# Fitting a helical minibinder to a response regulator

A tyrosine stands out from one helix of the target, a two-component response regulator from Allomuricauda. Valine and isoleucine side chains form a nonpolar strip beside it, with acidic residues at one end and lysines at the other. The binder is a 64-residue, three-helix minibinder.

Target sequence: MPKVKKLKSVLLIDDDEVTNYINTIILKKAGCFQEIHAYRDGRAALNFLSELIEKRKQLPEILLLDVNMPKMSGWEFMEEYGQLDRHYLQHTMVIMLSMSLNPDDQLKLVEYDLVKGFKNKPLSEETVHGLVEEYLLNKESHQS

Starting binder: MSEEIEKKIYDYAREVAEAVINGNYEEKAPKIYEKVLKLSENGSDEPIKLYRKMLLDYLKRLDQ

Here is the predicted structure of the unmutated complex.
Amino acid sequence: MPKVKKLKSVLLIDDDEVTNYINTIILKKAGCFQEIHAYRDGRAALNFLSELIEKRKQLPEILLLDVNMPKMSGWEFMEEYGQLDRHYLQHTMVIMLSMSLNPDDQLKLVEYDLVKGFKNKPLSEETVHGLVEEYLLNKESHQS
Amino acid sequence: MSEEIEKKIYDYAREVAEAVINGNYEEKAPKIYEKVLKLSENGSDEPIKLYRKMLLDYLKRLDQ
């Protein structure tokens, strides 16, 4: 039986206060992260990431990003995120969250090599465990 | 909005908040949301707004 391994942190970005709060609870219950960083504002999240880079700190291992945000969509966030120092971005698995997947969103996966996939909202503990397992498998592959 | 309707909305919000804690949110929340929509009269979104407010308030109390 696979053990749940702890990663250092996860970054959750979703503008909806209720959804953000629920997903934070689910992330806590999954027990996979030492720290959970939740933001309702994409700009604030970008500032947080920039501060980590300025301090030469590793970024969160998993980034959960809502596609449909009114002021800065998840894809608009990715445009600015992708301009950050690539050395720091390579250890973060970016997963887009959506209430429903549409063909236009799936086509954007081809355009954004930093995005590793999509998951439907709402999150579940099972989804979170699966993402952590996927992250660890990818990390082992890169370490060769 | 009547006190009876408000009490129903509070009870629905509590049920969903408890479902988040118990791990069956995904199953229960859509069904309860439909029930809240049925409390709307003349296209009013008052019941949905109150439901979301009470849900957040109850979640914060349970998350203590």
């Amino acid at each position: 039986m696979p053990k749940v391994k702890k990663l250092k942190s996860v970054l959750l970005i979703d503008d909806d206060e209720v959804t953000n709060y629920i997903n934070t609870i689910i992330l806590k219950k999954a027990g996979c992260f030492q720290e959970i960083h939740a933001y309702r504002d994409g700009r604030a999240a970008l500032n947080f990431l920039s501060e980590l880079i300025e301090k030469r700190k590793q970024l969160p291992e998993i980034l959960l990003l809502d596609v449909n945000m009114p002021k800065m969509s998840g894809w608009e966030f990715m445009e600015e995120y992708g301009q950050l120092d690539r050395h720091y971005l390579q250890h973060t698995m970016v997963i887009m969250l959506s209430m429903s997947l549409n063909p236009d969103d799936q086509l954007k996966l081809v355009e954004y090599d930093l995005v590793k996939g999509f998951k439907n909202k709402p999150l579940s503990e099972e989804t979170v465990h699966g993402l952590v397992e996927e992250y660890l498998l990818n990390k082992e592959s890169h370490q060769s | 909005m009547s006190e009876e309707i408000e009490k129903k909305i509070y009870d629905y919000a509590r049920e969903v908040a408890e479902a988040v804690i118990n791990g069956n949110y995904e199953e229960k929340a859509p069904k309860i949301y439909e029930k809240v929509l049925k409390l709307s009269e003349n296209g009013s979104d008052e019941p949905i707004k109150l439901y979301r407010k009470m849900l957040l308030d109850y979640l914060k109390r349970l998350d203590q």

All structures and changes in binding described here come from computation, with nothing measured.

That tyrosine is the target's Y21. At the start, the binder's third helix surrounds it with L56, L59, K60 and D63, while R52 forms a salt bridge to the target's D16. From the first two helices, the binder's V20, I21 and Y25 cover the target's I22, I25 and P122. Each round makes one swap in the working design, the best binder so far.

## Round 1: K60->L

Predicted binding is reduced by K60->L. The binder's lysine lies against the target's Y21 and forms a salt bridge with its E17. Leucine keeps the ring contact but cannot pair with the carboxylate, which probably accounts for the loss. K60 stays.

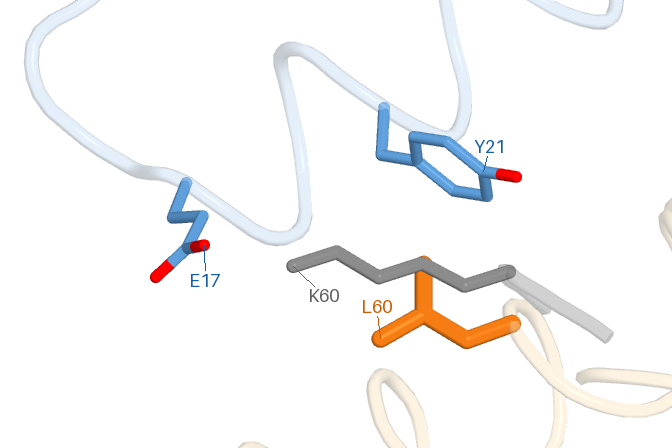
K60->L near the target's E17 and Y21, with the old side chain gray, the new one orange and target residues blue. Throughout, dashed lines are the polar contacts of just the one model drawn; the text goes by what most predictions agree on, which may be fewer bonds.

## Round 2: E26->D

E26->D is predicted to be tolerated, with no real gain. The glutamate, on the binder's second helix, only grazes the target's loop residues P122 and S124. Aspartate settles against S124, but it carries the same charge, and the working design keeps E26.

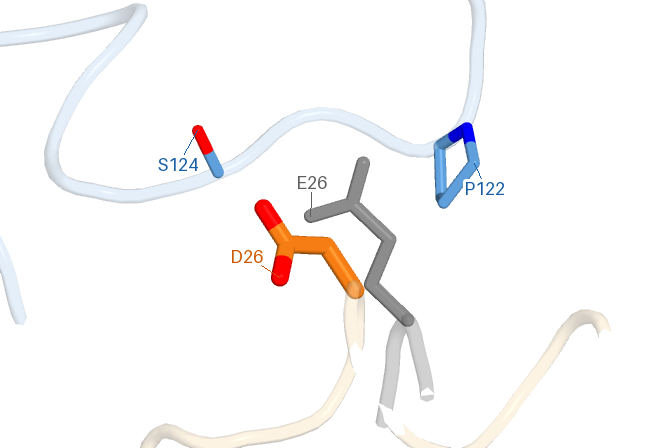
E26->D beside the target's P122 and S124.

## Round 3: L59->F

The L59->F variant ranks far lower. Leucine on the binder's third helix rests against the target's Y21 and I22, whereas with phenylalanine the complex cannot be modelled reliably. A rigid ring may be too bulky here, though there is no trustworthy structure to confirm it. The swap is dropped.

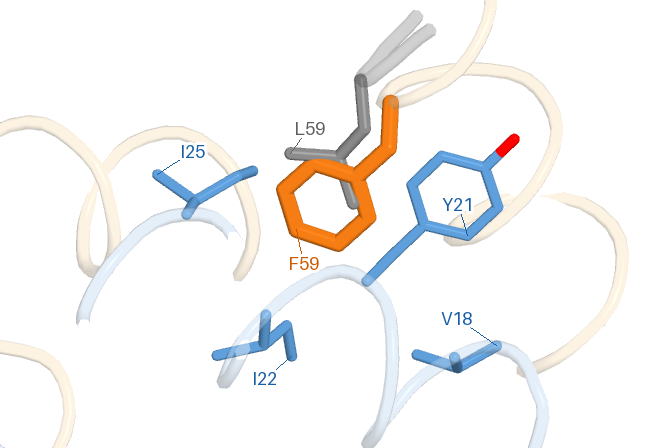
L59->F with the target's V18, Y21, I22 and I25.

## Round 4: E26->A

E26->A is predicted to be advantageous and enters the working design. Alanine merely brushes the target's P122, and the binder's L56 loses touch with the target's V18, so the contacts do not explain the gain. Since shortening the acid made no difference, the benefit may come from removing its charge, or from alanine's preference for helices.

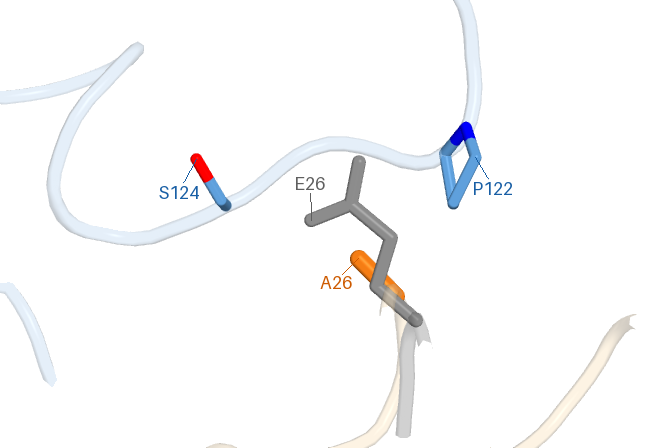
E26->A next to the target's P122 and S124.

## Round 5: V20->L

With V20->L, predicted binding is essentially unchanged. Valine on the binder's first helix meets the target's I22 and I25, and the longer leucine also reaches I26. Meanwhile, contact with the target's V18 passes from the binder's L55 to L56. The extra reach brings no net benefit, so V20 remains.

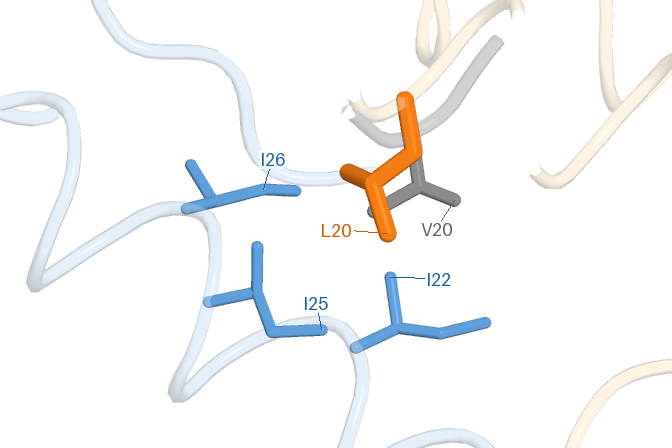
V20->L among the target's I22, I25 and I26.

## Round 6: L56->Q

L56->Q is predicted to be severely damaging. The leucine, in the binder's third helix, lies against the target's E17 and Y21. Glutamine hydrogen-bonds to E17 and touches V18, but leaves the tyrosine. A polar bond seems a poor exchange for leucine's fit against the ring, and L56 is kept.

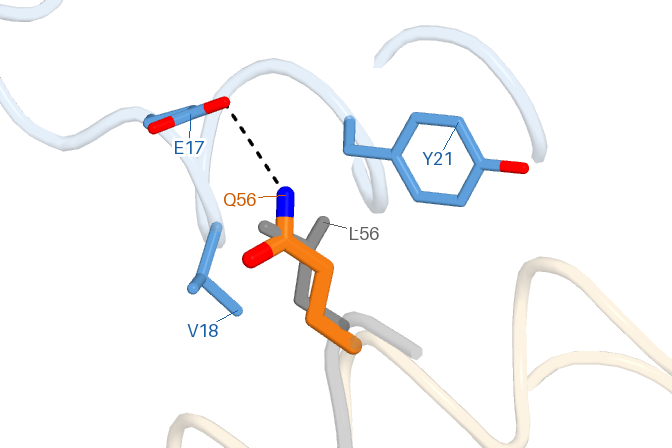
L56->Q facing the target's E17, V18 and Y21.

## Round 7: L56->K

Predicted binding falls sharply with L56->K. Lysine makes a salt bridge to the target's E17, and the binder's A26 moves closer to the target's P122, but position 56 again loses the target's Y21. Even a complementary charge apparently cannot replace the leucine, which stays.

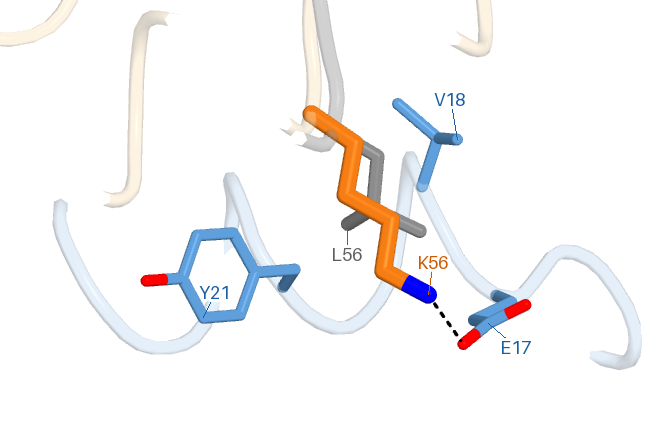
L56->K with the target's E17, V18 and Y21.

## Round 8: Y33->S

The Y33->S variant ranks about level with the working design. Neither side chain at this position in the binder's second helix has a lasting contact with the target, which fits the neutral result. The binder's L56 regains the target's V18, but the swap is not carried forward.

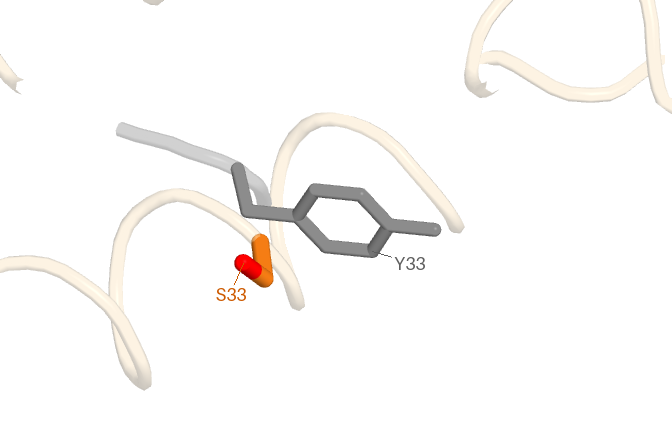
Y33->S, with no target residue near enough to be drawn.

## Round 9: L59->A

L59->A improves predicted binding and joins A26 in the working design. By now the leucine touches the target's Y21, I22 and I25, and alanine retains only Y21. Its neighbours in the binder gain, however: L55 reaches the target's I22 and L56 its V18. Taken with the phenylalanine result, this suggests that a small side chain lets the third helix seat better.

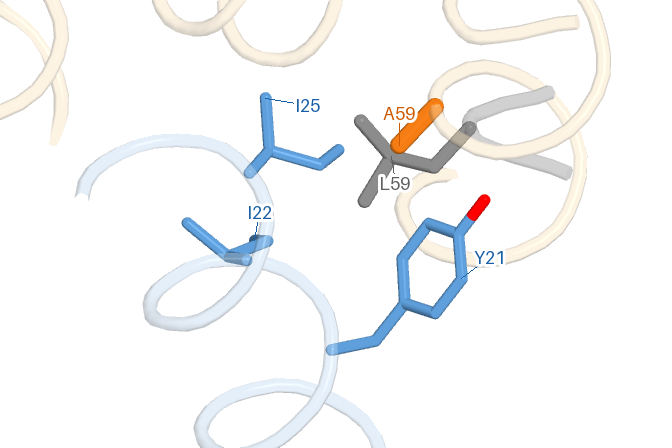
L59->A against the target's Y21, I22 and I25.

## Round 10: Y25->R

Y25->R ranks much lower. The tyrosine on the binder's second helix spans the target's I22, I26 and P122, bridging helix and loop. With arginine, no dependable binding arrangement emerges. A flexible, charged side chain is probably ill suited to this nonpolar patch, and Y25 is retained.

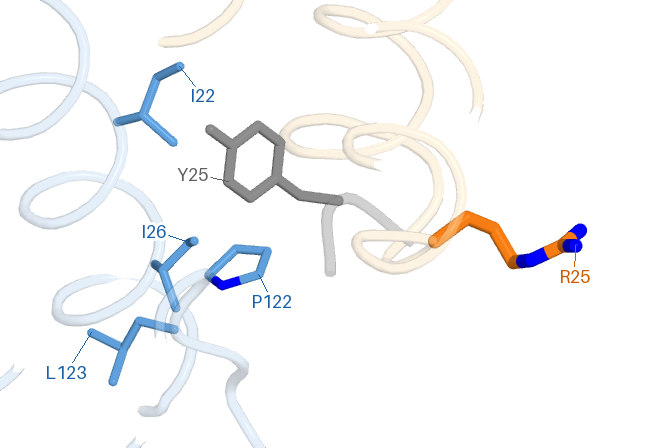
Y25->R, with the variant laid onto the earlier design's pose, near the target's I22, I26, P122 and L123.

## Round 11: D63->L

Predicted binding is greatly reduced by D63->L. Near the end of the binder's third helix, aspartate hydrogen-bonds to the target's Y21 and touches I25. Leucine spreads across the target's Y21, T24, I25 and K28, but the hydrogen bond goes, as does the contact between the binder's A59 and that tyrosine. The polar bond likely helps position the helix in a way that broader packing cannot. D63 stays.

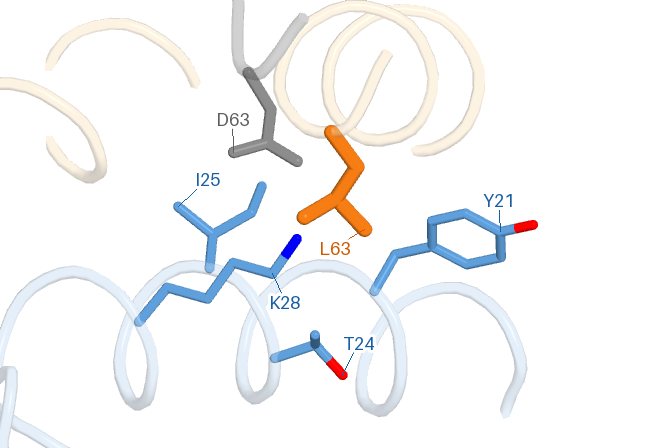
D63->L, with the old binder laid onto the new pose, beside the target's Y21, T24, I25 and K28.

## Round 12: L56->I

The prediction for L56->I is a heavy loss. Both isomers touch the target's E17, V18 and Y21, so the contacts offer no explanation. Isoleucine branches closer to the backbone, which may spoil the fit or strain the helix. Nonpolar character alone is evidently not enough, and leucine is kept.

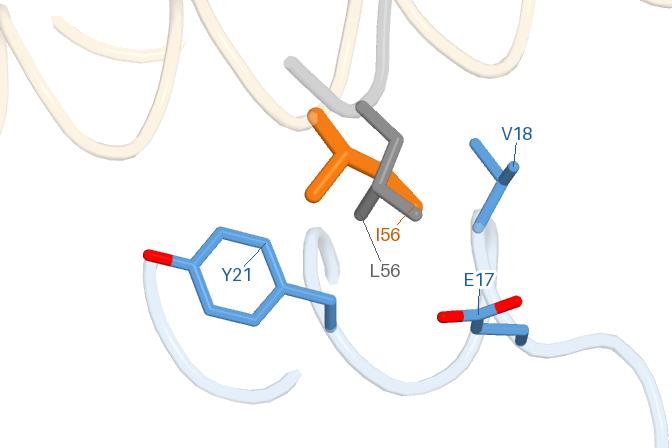
L56->I alongside the target's E17, V18 and Y21.

## Round 13: I21->F

I21->F ranks higher and is adopted. At this stage the isoleucine, on the binder's first helix, contributes only a backbone hydrogen bond to the target's K29. Phenylalanine preserves that bond and also lies against the target's I25. Covering this nonpolar side chain is a plausible source of the gain.

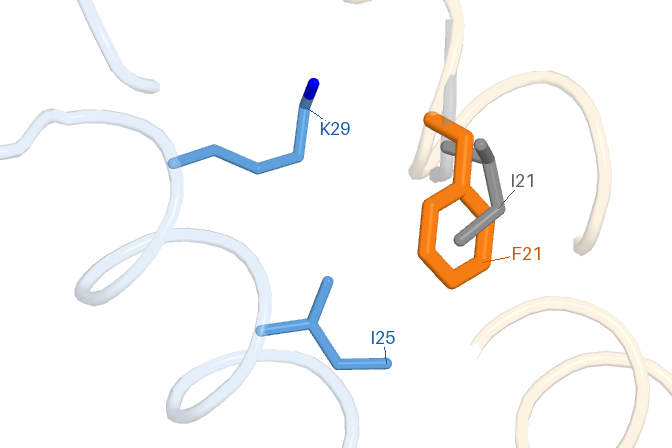
I21->F by the target's I25 and K29.

## Round 14: L55->D

A large drop in predicted binding follows L55->D. Leucine on the binder's third helix sits against the target's V18 and I22, which aspartate scarcely reaches. The swap gives up hydrophobic packing and puts a charge beside nonpolar residues, both likely costs. L55 remains.

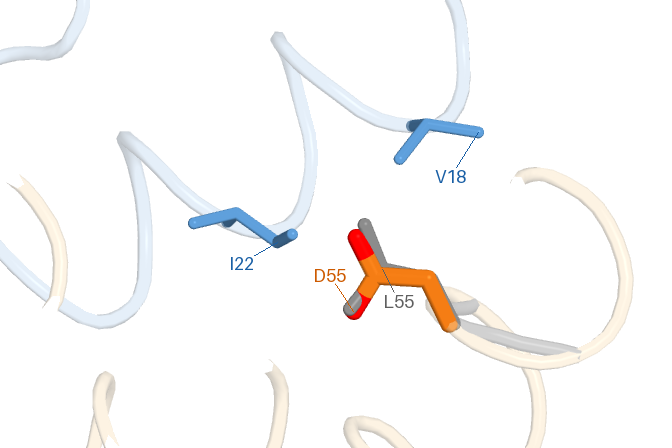
L55->D opposite the target's V18 and I22.

## Round 15: F21->M

F21->M is predicted to be tolerated, ranking about the same. Methionine keeps both the contact with the target's I25 and the backbone bond to K29. A long, flexible nonpolar chain can apparently stand in for the ring, but with nothing gained the working design keeps F21.

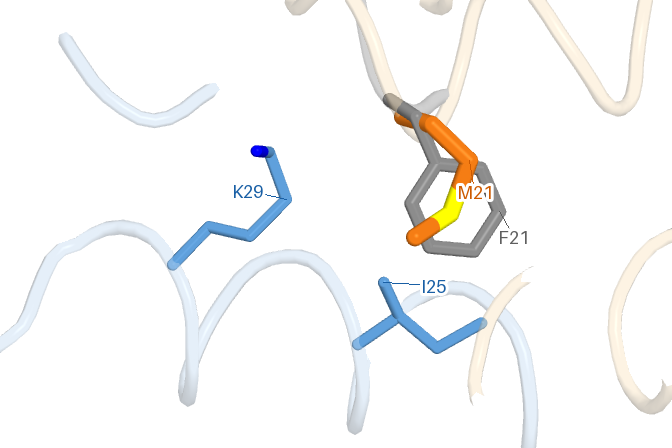
F21->M near the target's I25 and K29.

## Round 16: F21->Y

Predicted binding is reduced with F21->Y. The new ring still touches the target's I25 and the backbone bond to K29 holds, but the binder's D63 loses its own contact with I25. The added hydroxyl may be awkward to accommodate, although the contacts give only a weak clue. The swap is set aside.

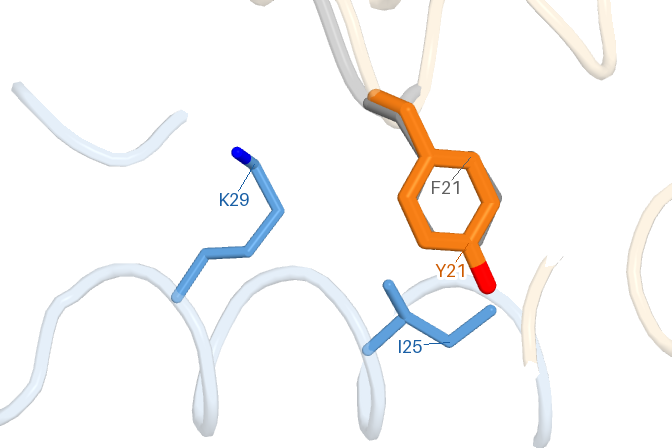
F21->Y with the target's I25 and K29.

## Round 17: Y25->I

Y25->I is predicted to be strongly damaging. Isoleucine keeps the target's I26 and P122 but misses I22, and the binder's P30 comes away from P122. As arginine also fared badly, the patch seems to need the breadth of an aromatic ring as well as a nonpolar surface. Y25 stays.

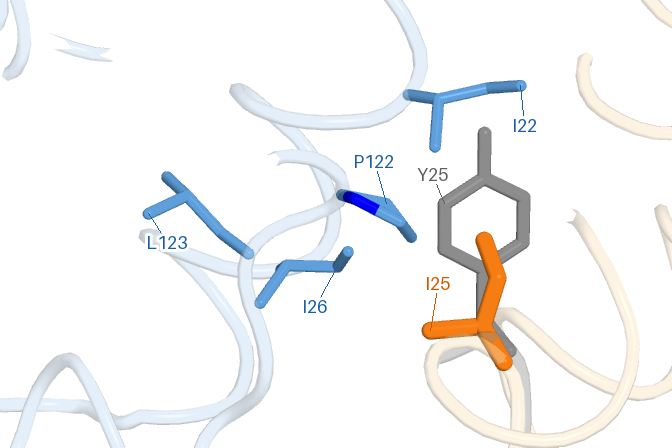
Y25->I among the target's I22, I26, P122 and L123.

## Round 18: F21->L

F21->L ranks lower. The backbone bond to the target's K29 survives, but leucine does not reach I25, and the binder's V20 loses the target's I22. A salt bridge gained between the binder's D63 and the target's K28 does not make up the difference. Like isoleucine, leucine may be too short here, so F21 is kept.

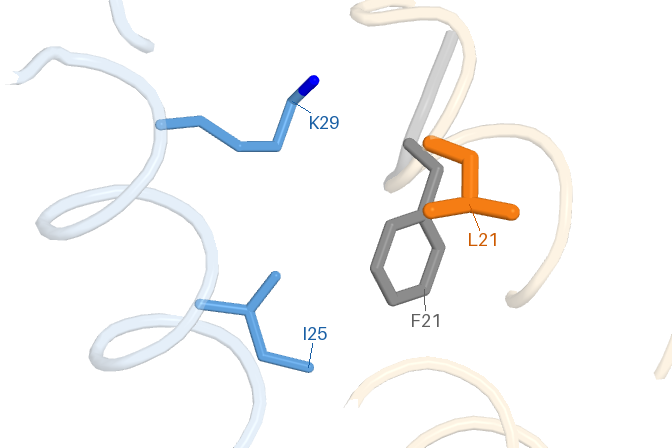
F21->L next to the target's I25 and K29.

## E26->A, L59->A and I21->F together

The best design carries these three swaps. It ranks far higher than the start, and its interface is predicted with confidence.

Final binder: MSEEIEKKIYDYAREVAEAVFNGNYAEKAPKIYEKVLKLSENGSDEPIKLYRKMLLDYAKRLDQ

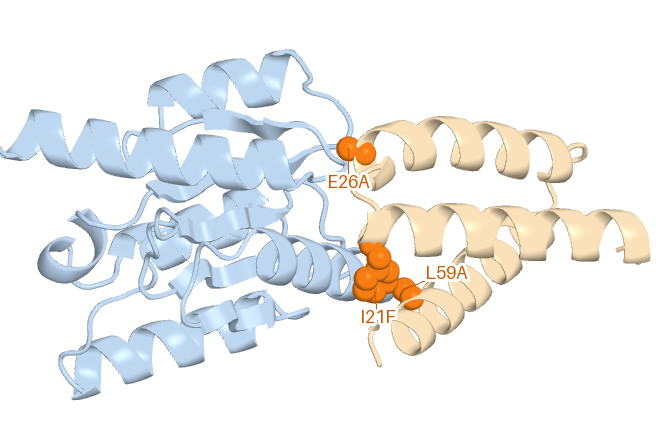
The final complex, with the target pale blue, the binder pale orange and the side chains that differ from the start as orange spheres.

The predictions favor a closely fitted nonpolar surface along the target's V18, Y21, I22, I25 and I26, extending to P122. On the binder, that means leucines at 55 and 56, tyrosine at 25, and phenylalanine or methionine at 21, whose backbone bonds to the target's K29. Valine or leucine serves at 20. Alanine is preferred at 59 and 26, while position 33 seems to matter little.

Polar contacts are favored at the rim. The binder's D63 hydrogen-bonds to the target's Y21, and its R52 pairs with the target's D16, though R52 was never varied. Lysine is preferred to leucine at 60, even though its salt bridge to the target's E17 is absent from the final model.

The predictions argue against charge at binder positions 25, 55 and 56, glutamine at 56, and isoleucine at 25 or 56. They also disfavor a bulky ring at 59, leucine at 63, and tyrosine or the shorter branched side chains at 21. Above all, they favor side chains of the right shape around the target's Y21 and its nonpolar neighbours, where simply adding contacts is no guarantee of a gain.